A nanobody binding to the face of a β-sheet has to fit its side chains among exposed hydrophobic groups while also satisfying the polar and charged ones around them. That is the problem posed by this site on the cation:proton antiporter regulatory subunit of Staphylococcus delphini, where the sequence used may be a single domain of the protein. All structures and binding outcomes here are computed by a model, and none is measured.

Target sequence: MRKQMLVDWIKVGQLSPLKDMNIEQAEHRVPNGVNIVGISRGSDIIPKPDSSERIHEGDILLVIGYNDAVSEFEAVCRPQG

Starting nanobody: QVQLQESGGGLVQAGGSLRLSCAASGRTDGLKVMGWFRQAPGKEREFVAAVTLQRGSTYYADSVKGRFTISRDNAKNTVFLQMNSLKPEDTAVYYCAGFVITLEGGEYNVYMYWGKGTQVTVSS

In silico complex, binder last:
């Protein structure tokens, strides 16, 4: 079985528990973790955000991790109002 | 180490269309995302559109959603920006961007590479 590292854009929904977490907290929210390697916020992209950067509703996160972790992280982000 | 070459810019009437291309070459291992930014005179460079090369997931700035479409070809190292219903406000230099992600000392690092840009001018 071949593990594959994925990179994907994931939008933080209005009801996501991730809003107001910092990067470190968010990266460990799912088993095996993910890495948040960028944030798209409004007209800006913040590459390699600092671990203390807080996640806002509506952010689009550039995430890297193995298939399972990325899928679980997307599910955590998805809740919308 | 990644070189990005844009093409397809030009002058077009409002309401018209253009298709931009960007080819990546060089050391493209680790190249995971490609996209487009633009910069109008006197304004900061702003995000336009991006696509992930593995899954083909797309993301658009609100200002272009519904009018612009980003796509990739089968080689995964070339992306296109189809720009429809162009407005004078779309006038800018359009830059191709590539995101290379590496694992260094147990941490991921993101390096952004930029093309030289291609001018798009939309006349009213």
């Amino acid at each position: 079985m071949r593990k594959q590292m994925l990179v994907d854009w994931i939008k933080v929904g209005q009801l996501s528990p991730l809003k107001d977490m910092n990067i470190e907290q968010a990266e460990h929210r799912v088993p095996n973790g993910v890495n948040i390697v960028g944030i798209s916020r409004g007209s800006d992209i913040i590459p390699k955000p600092d671990s203390s950067e807080r996640i806002h509703e509506g952010d689009i996160l550039l995430v890297i991790g193995y298939n399972d972790a990325v899928s679980e992280f997307e599910a955590v982000c998805r809740p919308q109002g | 180490q990644v070189q990005l070459q844009e093409s397809g810019g030009g002058l077009v009437q409002a309401g018209g269309s253009l298709r931009l291309s960007c080819a990546a070459s060089g050391r493209t291992d680790g190249l995971k995302v490609m996209g487009w930014f633009r910069q109008a005179p006197g304004k900061e460079r702003e995000f336009v559109a991006a696509v992930t090369l593995q899954r083909g997931s797309t993301y658009y700035a609100d200002s272009v959603k519904g009018r612009f479409t980003i796509s990739r070809d089968n080689a995964k190292n070339t992306v296109f920006l189809q720009m429809n219903s162009l407005k004078p406000e779309d006038t800018a230099v359009y830059y191709c961007a590539g995101f290379v992600i590496t694992l260094e000392g147990g941490e991921y690092n993101v390096y952004m590479y930029w093309g030289k840009g291609t001018q798009v001018t939309v006349s009213s």

Numbering runs sequentially along each chain, not by an antibody scheme. At the start, the binder's CDR2 lies along target residues Met5 to Trp9, with CDR1 beside Val7, Trp9 and Leu62. CDR3 stretches from the target's Asn35, Val37 and Ile64 to Pro47 and Lys48, and framework residues Phe37 and Phe47 meet the target's Ile45. This design is the initial running best.

The first round makes the CDR3 swap Asn109Gln. Bearing this substitution, the binder is predicted to bind with about unchanged strength. Asn109 hydrogen-bonds to the target's Lys48, whereas the longer glutamine only rests against it, and the binder's Gln54 slips off target Leu6. That hydrogen bond seems to be replaceable at little cost. Asn109 stays.

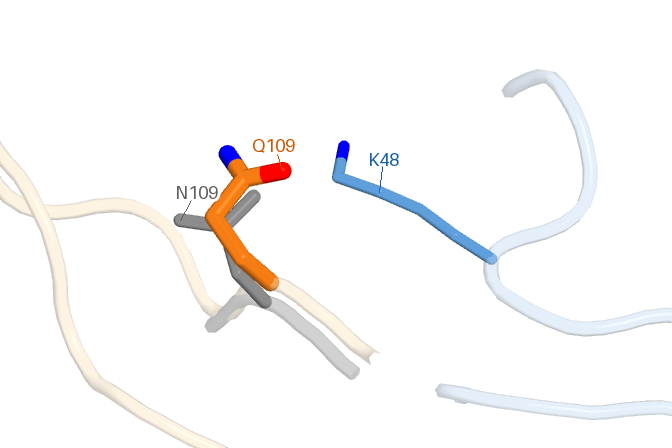
Asn109Gln beside target Lys48, with the old side chain in gray, the new one in orange and the target in blue. Dashes in these pictures mark polar contacts in a single prediction; the text follows the consensus of the predictions, so the two can differ.

Round two tries Phe99Met, also in CDR3. The variant performs better than the running best in the model. The phenylalanine lies against the target's Ile45, while methionine reaches Leu62 instead; the binder's Thr52 also loses touch with target Asp8. A flexible, unbranched chain may reach the sheet more easily than a rigid ring, and the framework phenylalanines still cover Ile45. Met99 is carried forward.

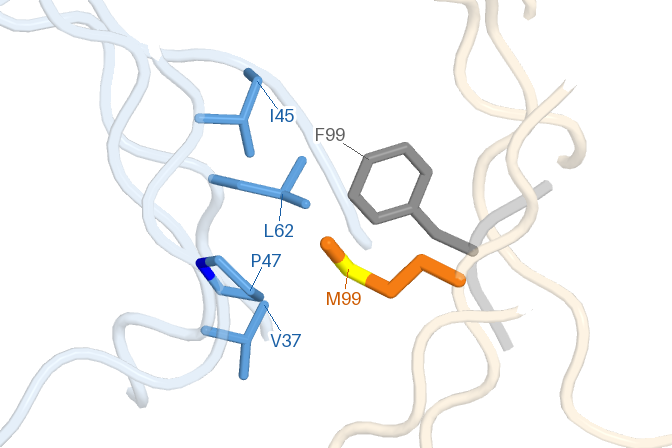
Phe99Met among target Val37, Ile45, Pro47 and Leu62.

If the binder is edited by Thr58Phe in CDR2, as in round three, it is predicted to bind less strongly. Thr58 only grazes the target's Trp9, and with phenylalanine the model cannot place the binder reliably. So marginal a contact does not explain the loss, though a bulky ring might disturb the neighbouring binding residues. Thr58 is retained.

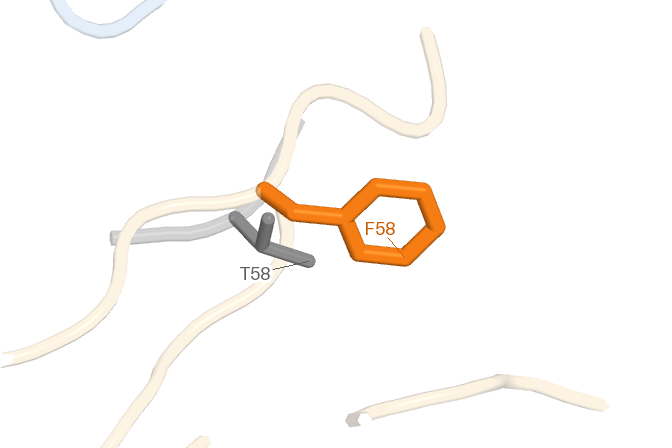
Thr58Phe, with no target residue close enough to be drawn.

Round four compares Ser57His in CDR2 with the running best, and the computed outcome is negative for binding. Ser57 hydrogen-bonds to the target's Asp8 and makes a backbone hydrogen bond with Trp9. The histidine variant yields no trustworthy complex, so I can only guess that a ring so near the backbone fits poorly against this strand. The serine remains.

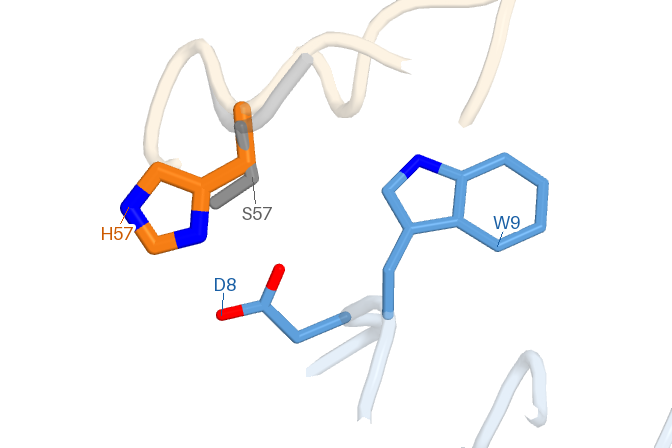
Ser57His next to target Asp8 and Trp9.

Round five brings Tyr59His in CDR2. According to the prediction, this variant binds far better than the running best. Both rings sit against the target's Trp9, Ser40 and Ile60, and both hydrogen-bond to Ser40. Elsewhere, the binder's Val33 loses its contact with Trp9 and Ser57 its bond to Asp8. The contacts do not account for the gain; perhaps the shorter imidazole meets Ser40 with better geometry. His59 joins Met99 in the running best.

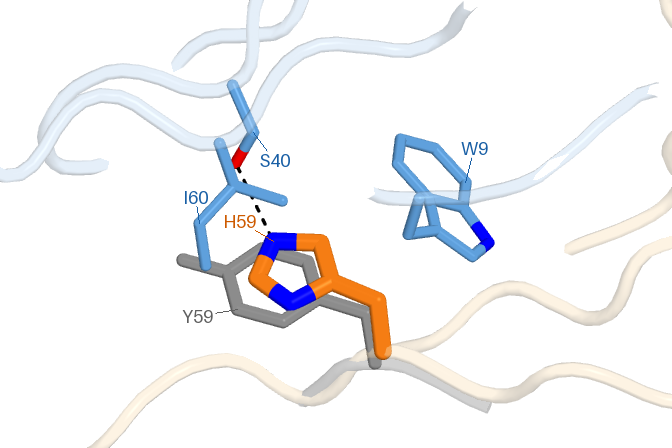
Tyr59His with target Trp9, Ser40 and Ile60.

With Met99Leu, in round six, the binder is expected to bind far less tightly. Methionine rests against the target's Leu62, but leucine only brushes Leu62 and Pro47. The binder's Met112 also comes away from Pro47, although Ser57 regains its bond to Asp8. Leucine is similarly hydrophobic but shorter and branched, which suggests that reach and shape matter here. Met99 stays.

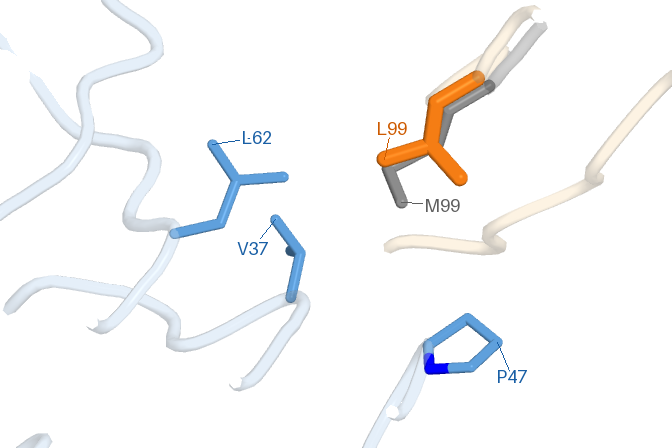
Met99Leu near target Val37, Pro47 and Leu62.

Round seven makes the CDR2 swap Arg55Leu, and the binder bearing it is predicted to bind more strongly. Arginine touches the target's Leu6 and forms a salt bridge with Asp8. Leucine gives up the charge pair but lies against both residues, and the binder's Ser57 recovers its hydrogen bond to Asp8. Exposed salt bridges often earn little once the cost of shedding water is paid, so compact packing plus the serine bond may be the better bargain. Leu55 is carried forward.

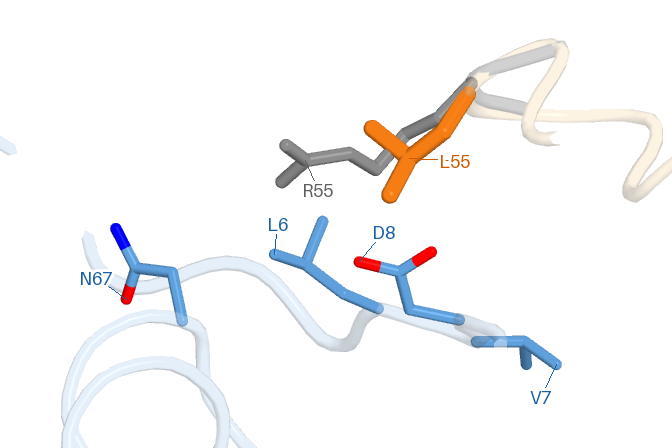
Arg55Leu with target Leu6, Val7, Asp8 and Asn67.

In round eight, the Leu55Phe variant performs worse than the running best in the model. Phenylalanine keeps the contact with the target's Leu6 but loses the one with Asp8. Hydrophobicity alone is evidently not enough, and a flat ring probably follows this strand less closely than an aliphatic chain. Leu55 is kept.

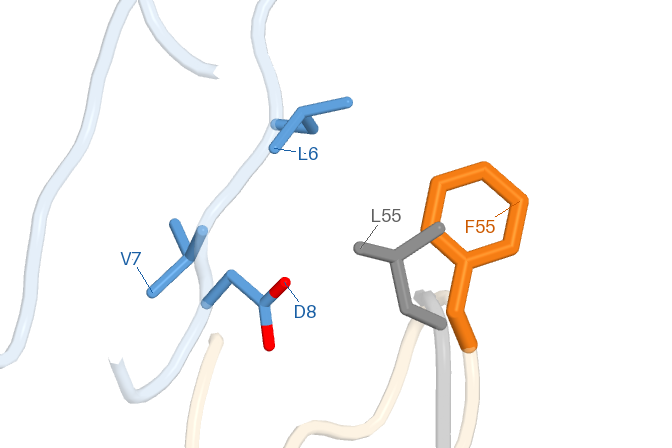
Leu55Phe beside target Leu6, Val7 and Asp8.

Edited by Ile101Trp in CDR3, the binder of round nine is predicted to bind far less strongly. Isoleucine bridges the target's Val7 and Val37. Tryptophan keeps Val7 but trades Val37 for Ile64, and the binder's Lys32 loses its contact with Val7. The indole is probably too large to settle between the valines without displacing its neighbours. Ile101 remains.

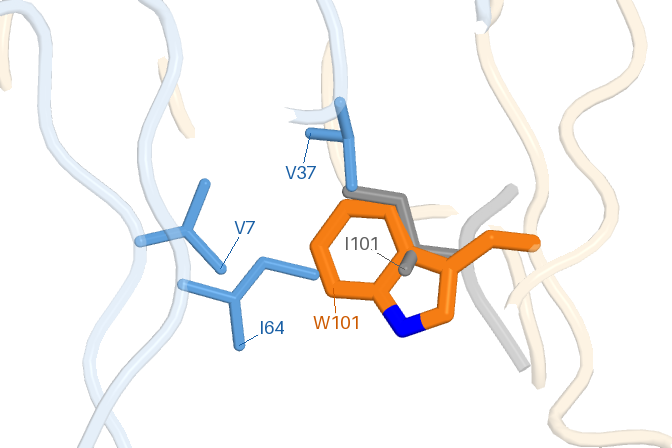
Ile101Trp among target Val7, Val37 and Ile64.

Round ten sets His59Tyr against the running best, and the computed outcome is strongly negative for binding. The restored tyrosine touches the same target residues, Trp9, Ser40 and Ile60, and still hydrogen-bonds to Ser40. Again the contacts offer no explanation, but the preference for histidine now holds in both directions, and with either arginine or leucine at binder position 55. His59 stays.

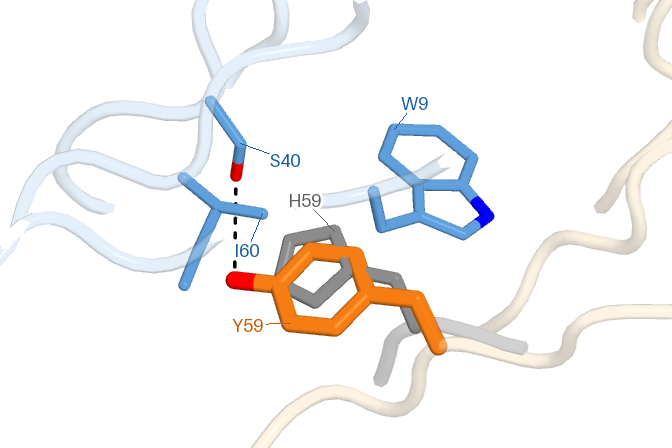
His59Tyr with target Trp9, Ser40 and Ile60.

Round eleven revisits Met99Leu, now with Leu55 in the binder. According to the prediction, the variant binds worse than the running best. As before, firm contact with the target's Leu62 gives way to glancing contact with Leu62 and Pro47, and the binder's Met112 leaves Pro47. The penalty is smaller this time, but the repeat suggests that position 99 also helps to seat Met112. Methionine is retained.

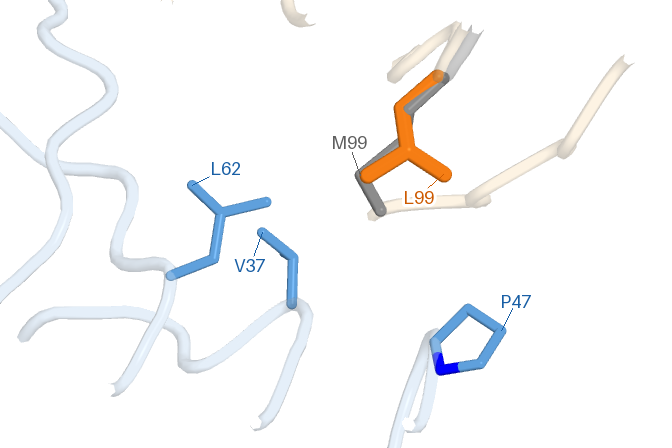
Met99Leu in the Leu55 background, with target Val37, Pro47 and Leu62.

With Leu55Ile, in round twelve, the binder is expected to bind about as tightly. Isoleucine keeps the contact with the target's Asp8 but not with Leu6, and the binder's Ser57 loses its backbone hydrogen bond to Trp9. Neither loss shows in the outcome, so a mid-sized aliphatic group lying against Asp8 may be most of what this position needs. The running best keeps Leu55.

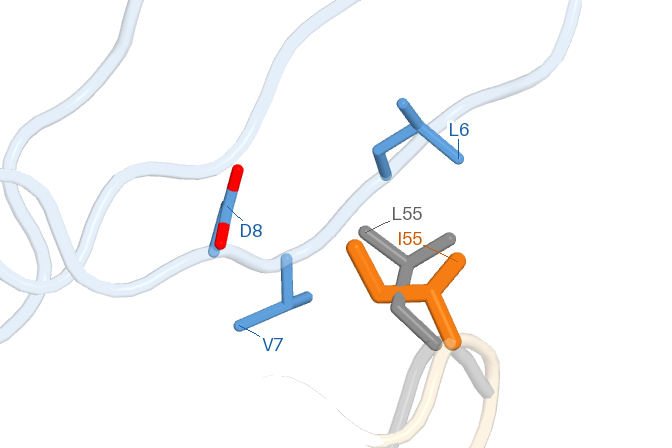
Leu55Ile beside target Leu6, Val7 and Asp8.

Bearing Ser57Arg, the binder in round thirteen is predicted to bind with essentially unchanged strength. Arginine replaces the serine's hydrogen bond to target Asp8 with a salt bridge, lies along that residue and preserves the backbone bond to Trp9. The binder's Val33 regains Trp9, while Leu55 loses Asp8. These changes appear to cancel, and they show that a long side chain can be accommodated here. Ser57 stays.

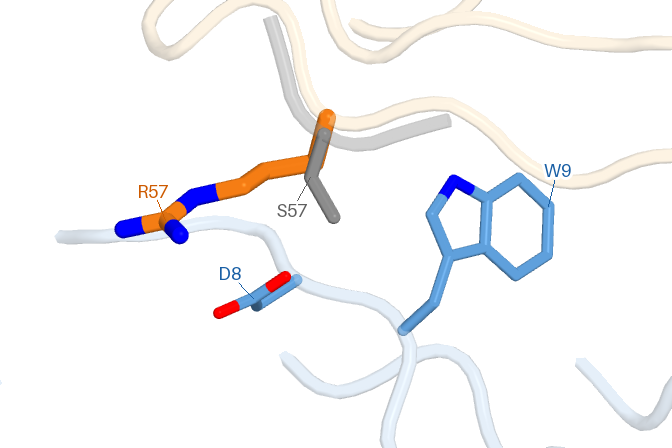
Ser57Arg next to target Asp8 and Trp9.

Round fourteen tries Tyr108Asn in CDR3, and the variant performs far worse than the running best in the model. Tyrosine covers the target's Asn35 and Ile64. Asparagine stays against Asn35 and adds a hydrogen bond to it, but no longer reaches Ile64. The binder's Gln54 also loses its bond to the target's Met5 backbone, and Ile101 leaves Val7. A new polar contact apparently cannot replace the broad ring, which may steady this whole end of the interface. Tyr108 is kept.

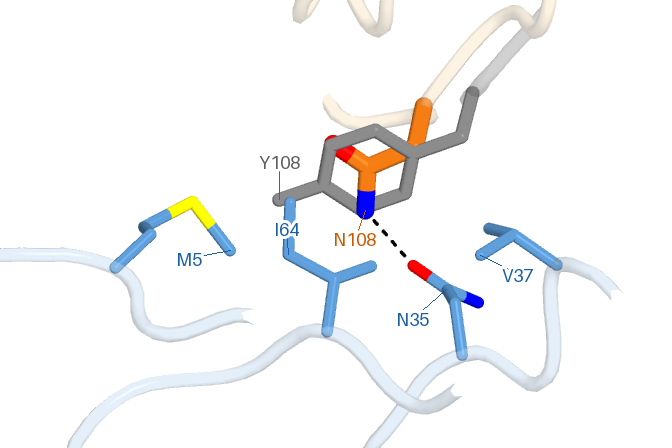
Tyr108Asn with target Met5, Asn35, Val37 and Ile64.

If the binder is edited by Met112Phe in CDR3, as in round fifteen, it is predicted to bind far less strongly. Both side chains lie against the target's Pro47, so the contacts leave the drop unexplained. Aromatic rings often stack well on proline, but this one may be too stiff or bulky for the space available. Met112 remains.

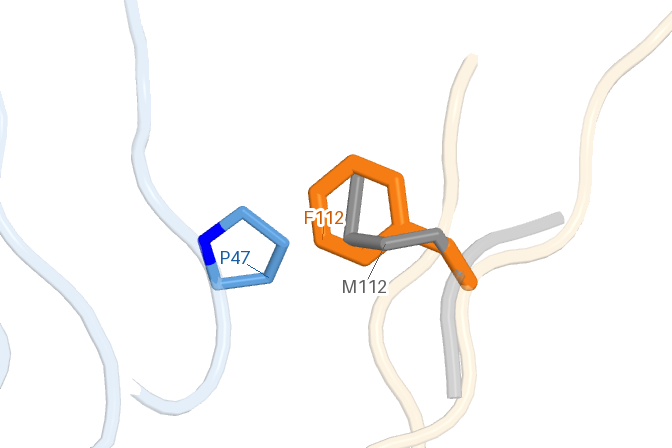
Met112Phe against target Pro47.

Round sixteen compares Ser57Leu with the running best, and the computed outcome is negative for binding. Leucine keeps the backbone bond to the target's Trp9 and touches Asp8, but cannot hydrogen-bond to its carboxylate. The binder's Val33 gains Trp9, while Gln54 loses its bond to the Met5 backbone, Leu55 loses Asp8 and Ile101 loses Val7. Taken with the arginine and histidine results, this suggests that Asp8 prefers a polar partner that is either small or flexible. Ser57 is retained.

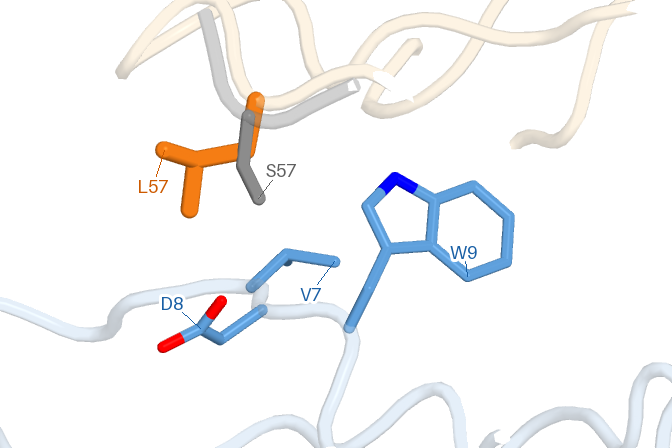
Ser57Leu beside target Val7, Asp8 and Trp9.

Round seventeen makes Leu55Tyr, which according to the prediction binds worse than the running best. Tyrosine keeps the target's Leu6 and finds a new hydrogen bond to Gln4, but like phenylalanine it gives up Asp8. Both aromatic swaps thus lose the contact that leucine and isoleucine share, and the added bond does not seem to compensate. Leu55 stays.

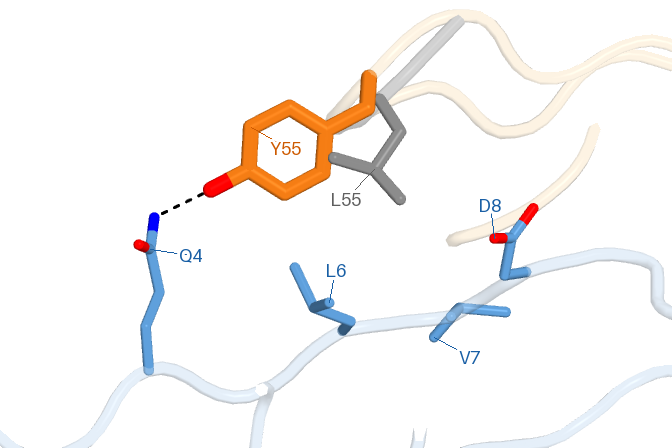
Leu55Tyr with target Gln4, Leu6, Val7 and Asp8.

With His59Gly, in round eighteen, the binder is expected to bind far less tightly. Glycine removes the ring that meets the target's Trp9, Ser40 and Ile60, along with its hydrogen bond to Ser40, and the model no longer settles on a dependable complex. Histidine's advantage over tyrosine is therefore unlikely to be just a matter of less bulk, though glycine may also loosen the backbone. His59 is kept.

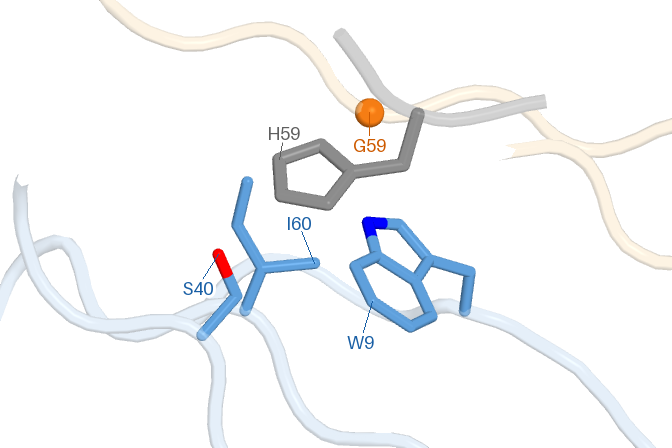
His59Gly near target Trp9, Ser40 and Ile60.

Round nineteen makes the CDR1 swap Val33Ala, and the binder bearing it is predicted to bind far less strongly. Valine rests on the target's Leu62, whereas alanine keeps no consistent contact with the target, and the binder's Ser57 loses its backbone bond to Trp9. Trimming the valine probably leaves a gap in the hydrophobic centre of the interface. Val33 remains.

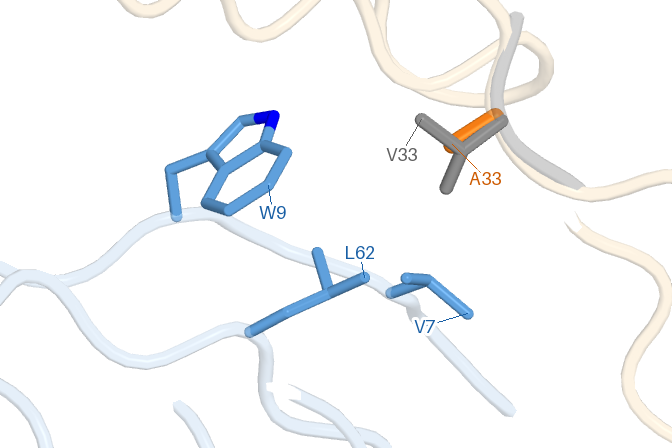
Val33Ala with target Val7, Trp9 and Leu62.

The best design overall carries Phe99Met, Tyr59His and Arg55Leu. It is predicted to bind far better than the starting nanobody, and its interface is modelled with confidence.

Final sequence: QVQLQESGGGLVQAGGSLRLSCAASGRTDGLKVMGWFRQAPGKEREFVAAVTLQLGSTHYADSVKGRFTISRDNAKNTVFLQMNSLKPEDTAVYYCAGMVITLEGGEYNVYMYWGKGTQVTVSS

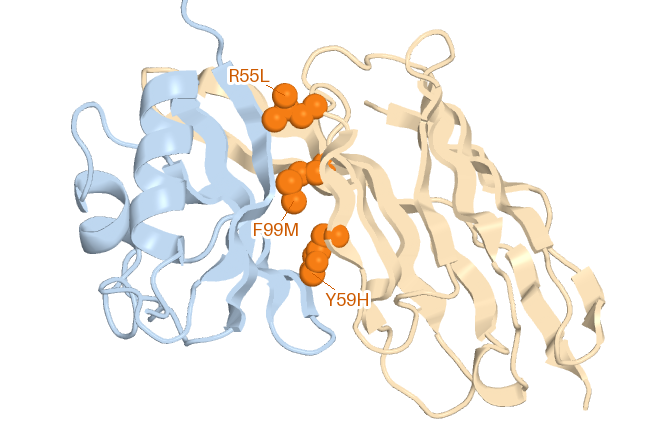
The whole final complex, with the target in pale blue, the binder in pale orange and the side chains that differ from the start as orange spheres.

For this target, the predictions favor hydrophobic side chains closely matched to the space over the sheet. The binder's Val33 and Met99 cover target Leu62, Ile101 spans Val7 and Val37, Met112 meets Pro47, and Tyr108 covers Asn35 and Ile64. Framework Phe37 and Phe47 hold target Ile45, though neither was varied.

In CDR2, the predictions favor histidine at position 59, against the target's Trp9, Ser40 and Ile60. Position 55 does best with leucine or isoleucine lying along target Asp8, and position 57 with serine or arginine as a polar partner for that aspartate. Position 109, by target Lys48, accepts asparagine or glutamine.

The predictions argue against aromatic rings at binder positions 55, 58, 99, 101 and 112, histidine or leucine at 57, leucine at 99, and tyrosine at 59. They also disfavor cutting 33, 59 or 108 down to a small residue. An added hydrogen bond or salt bridge brings no predicted gain here when it comes at the expense of close packing.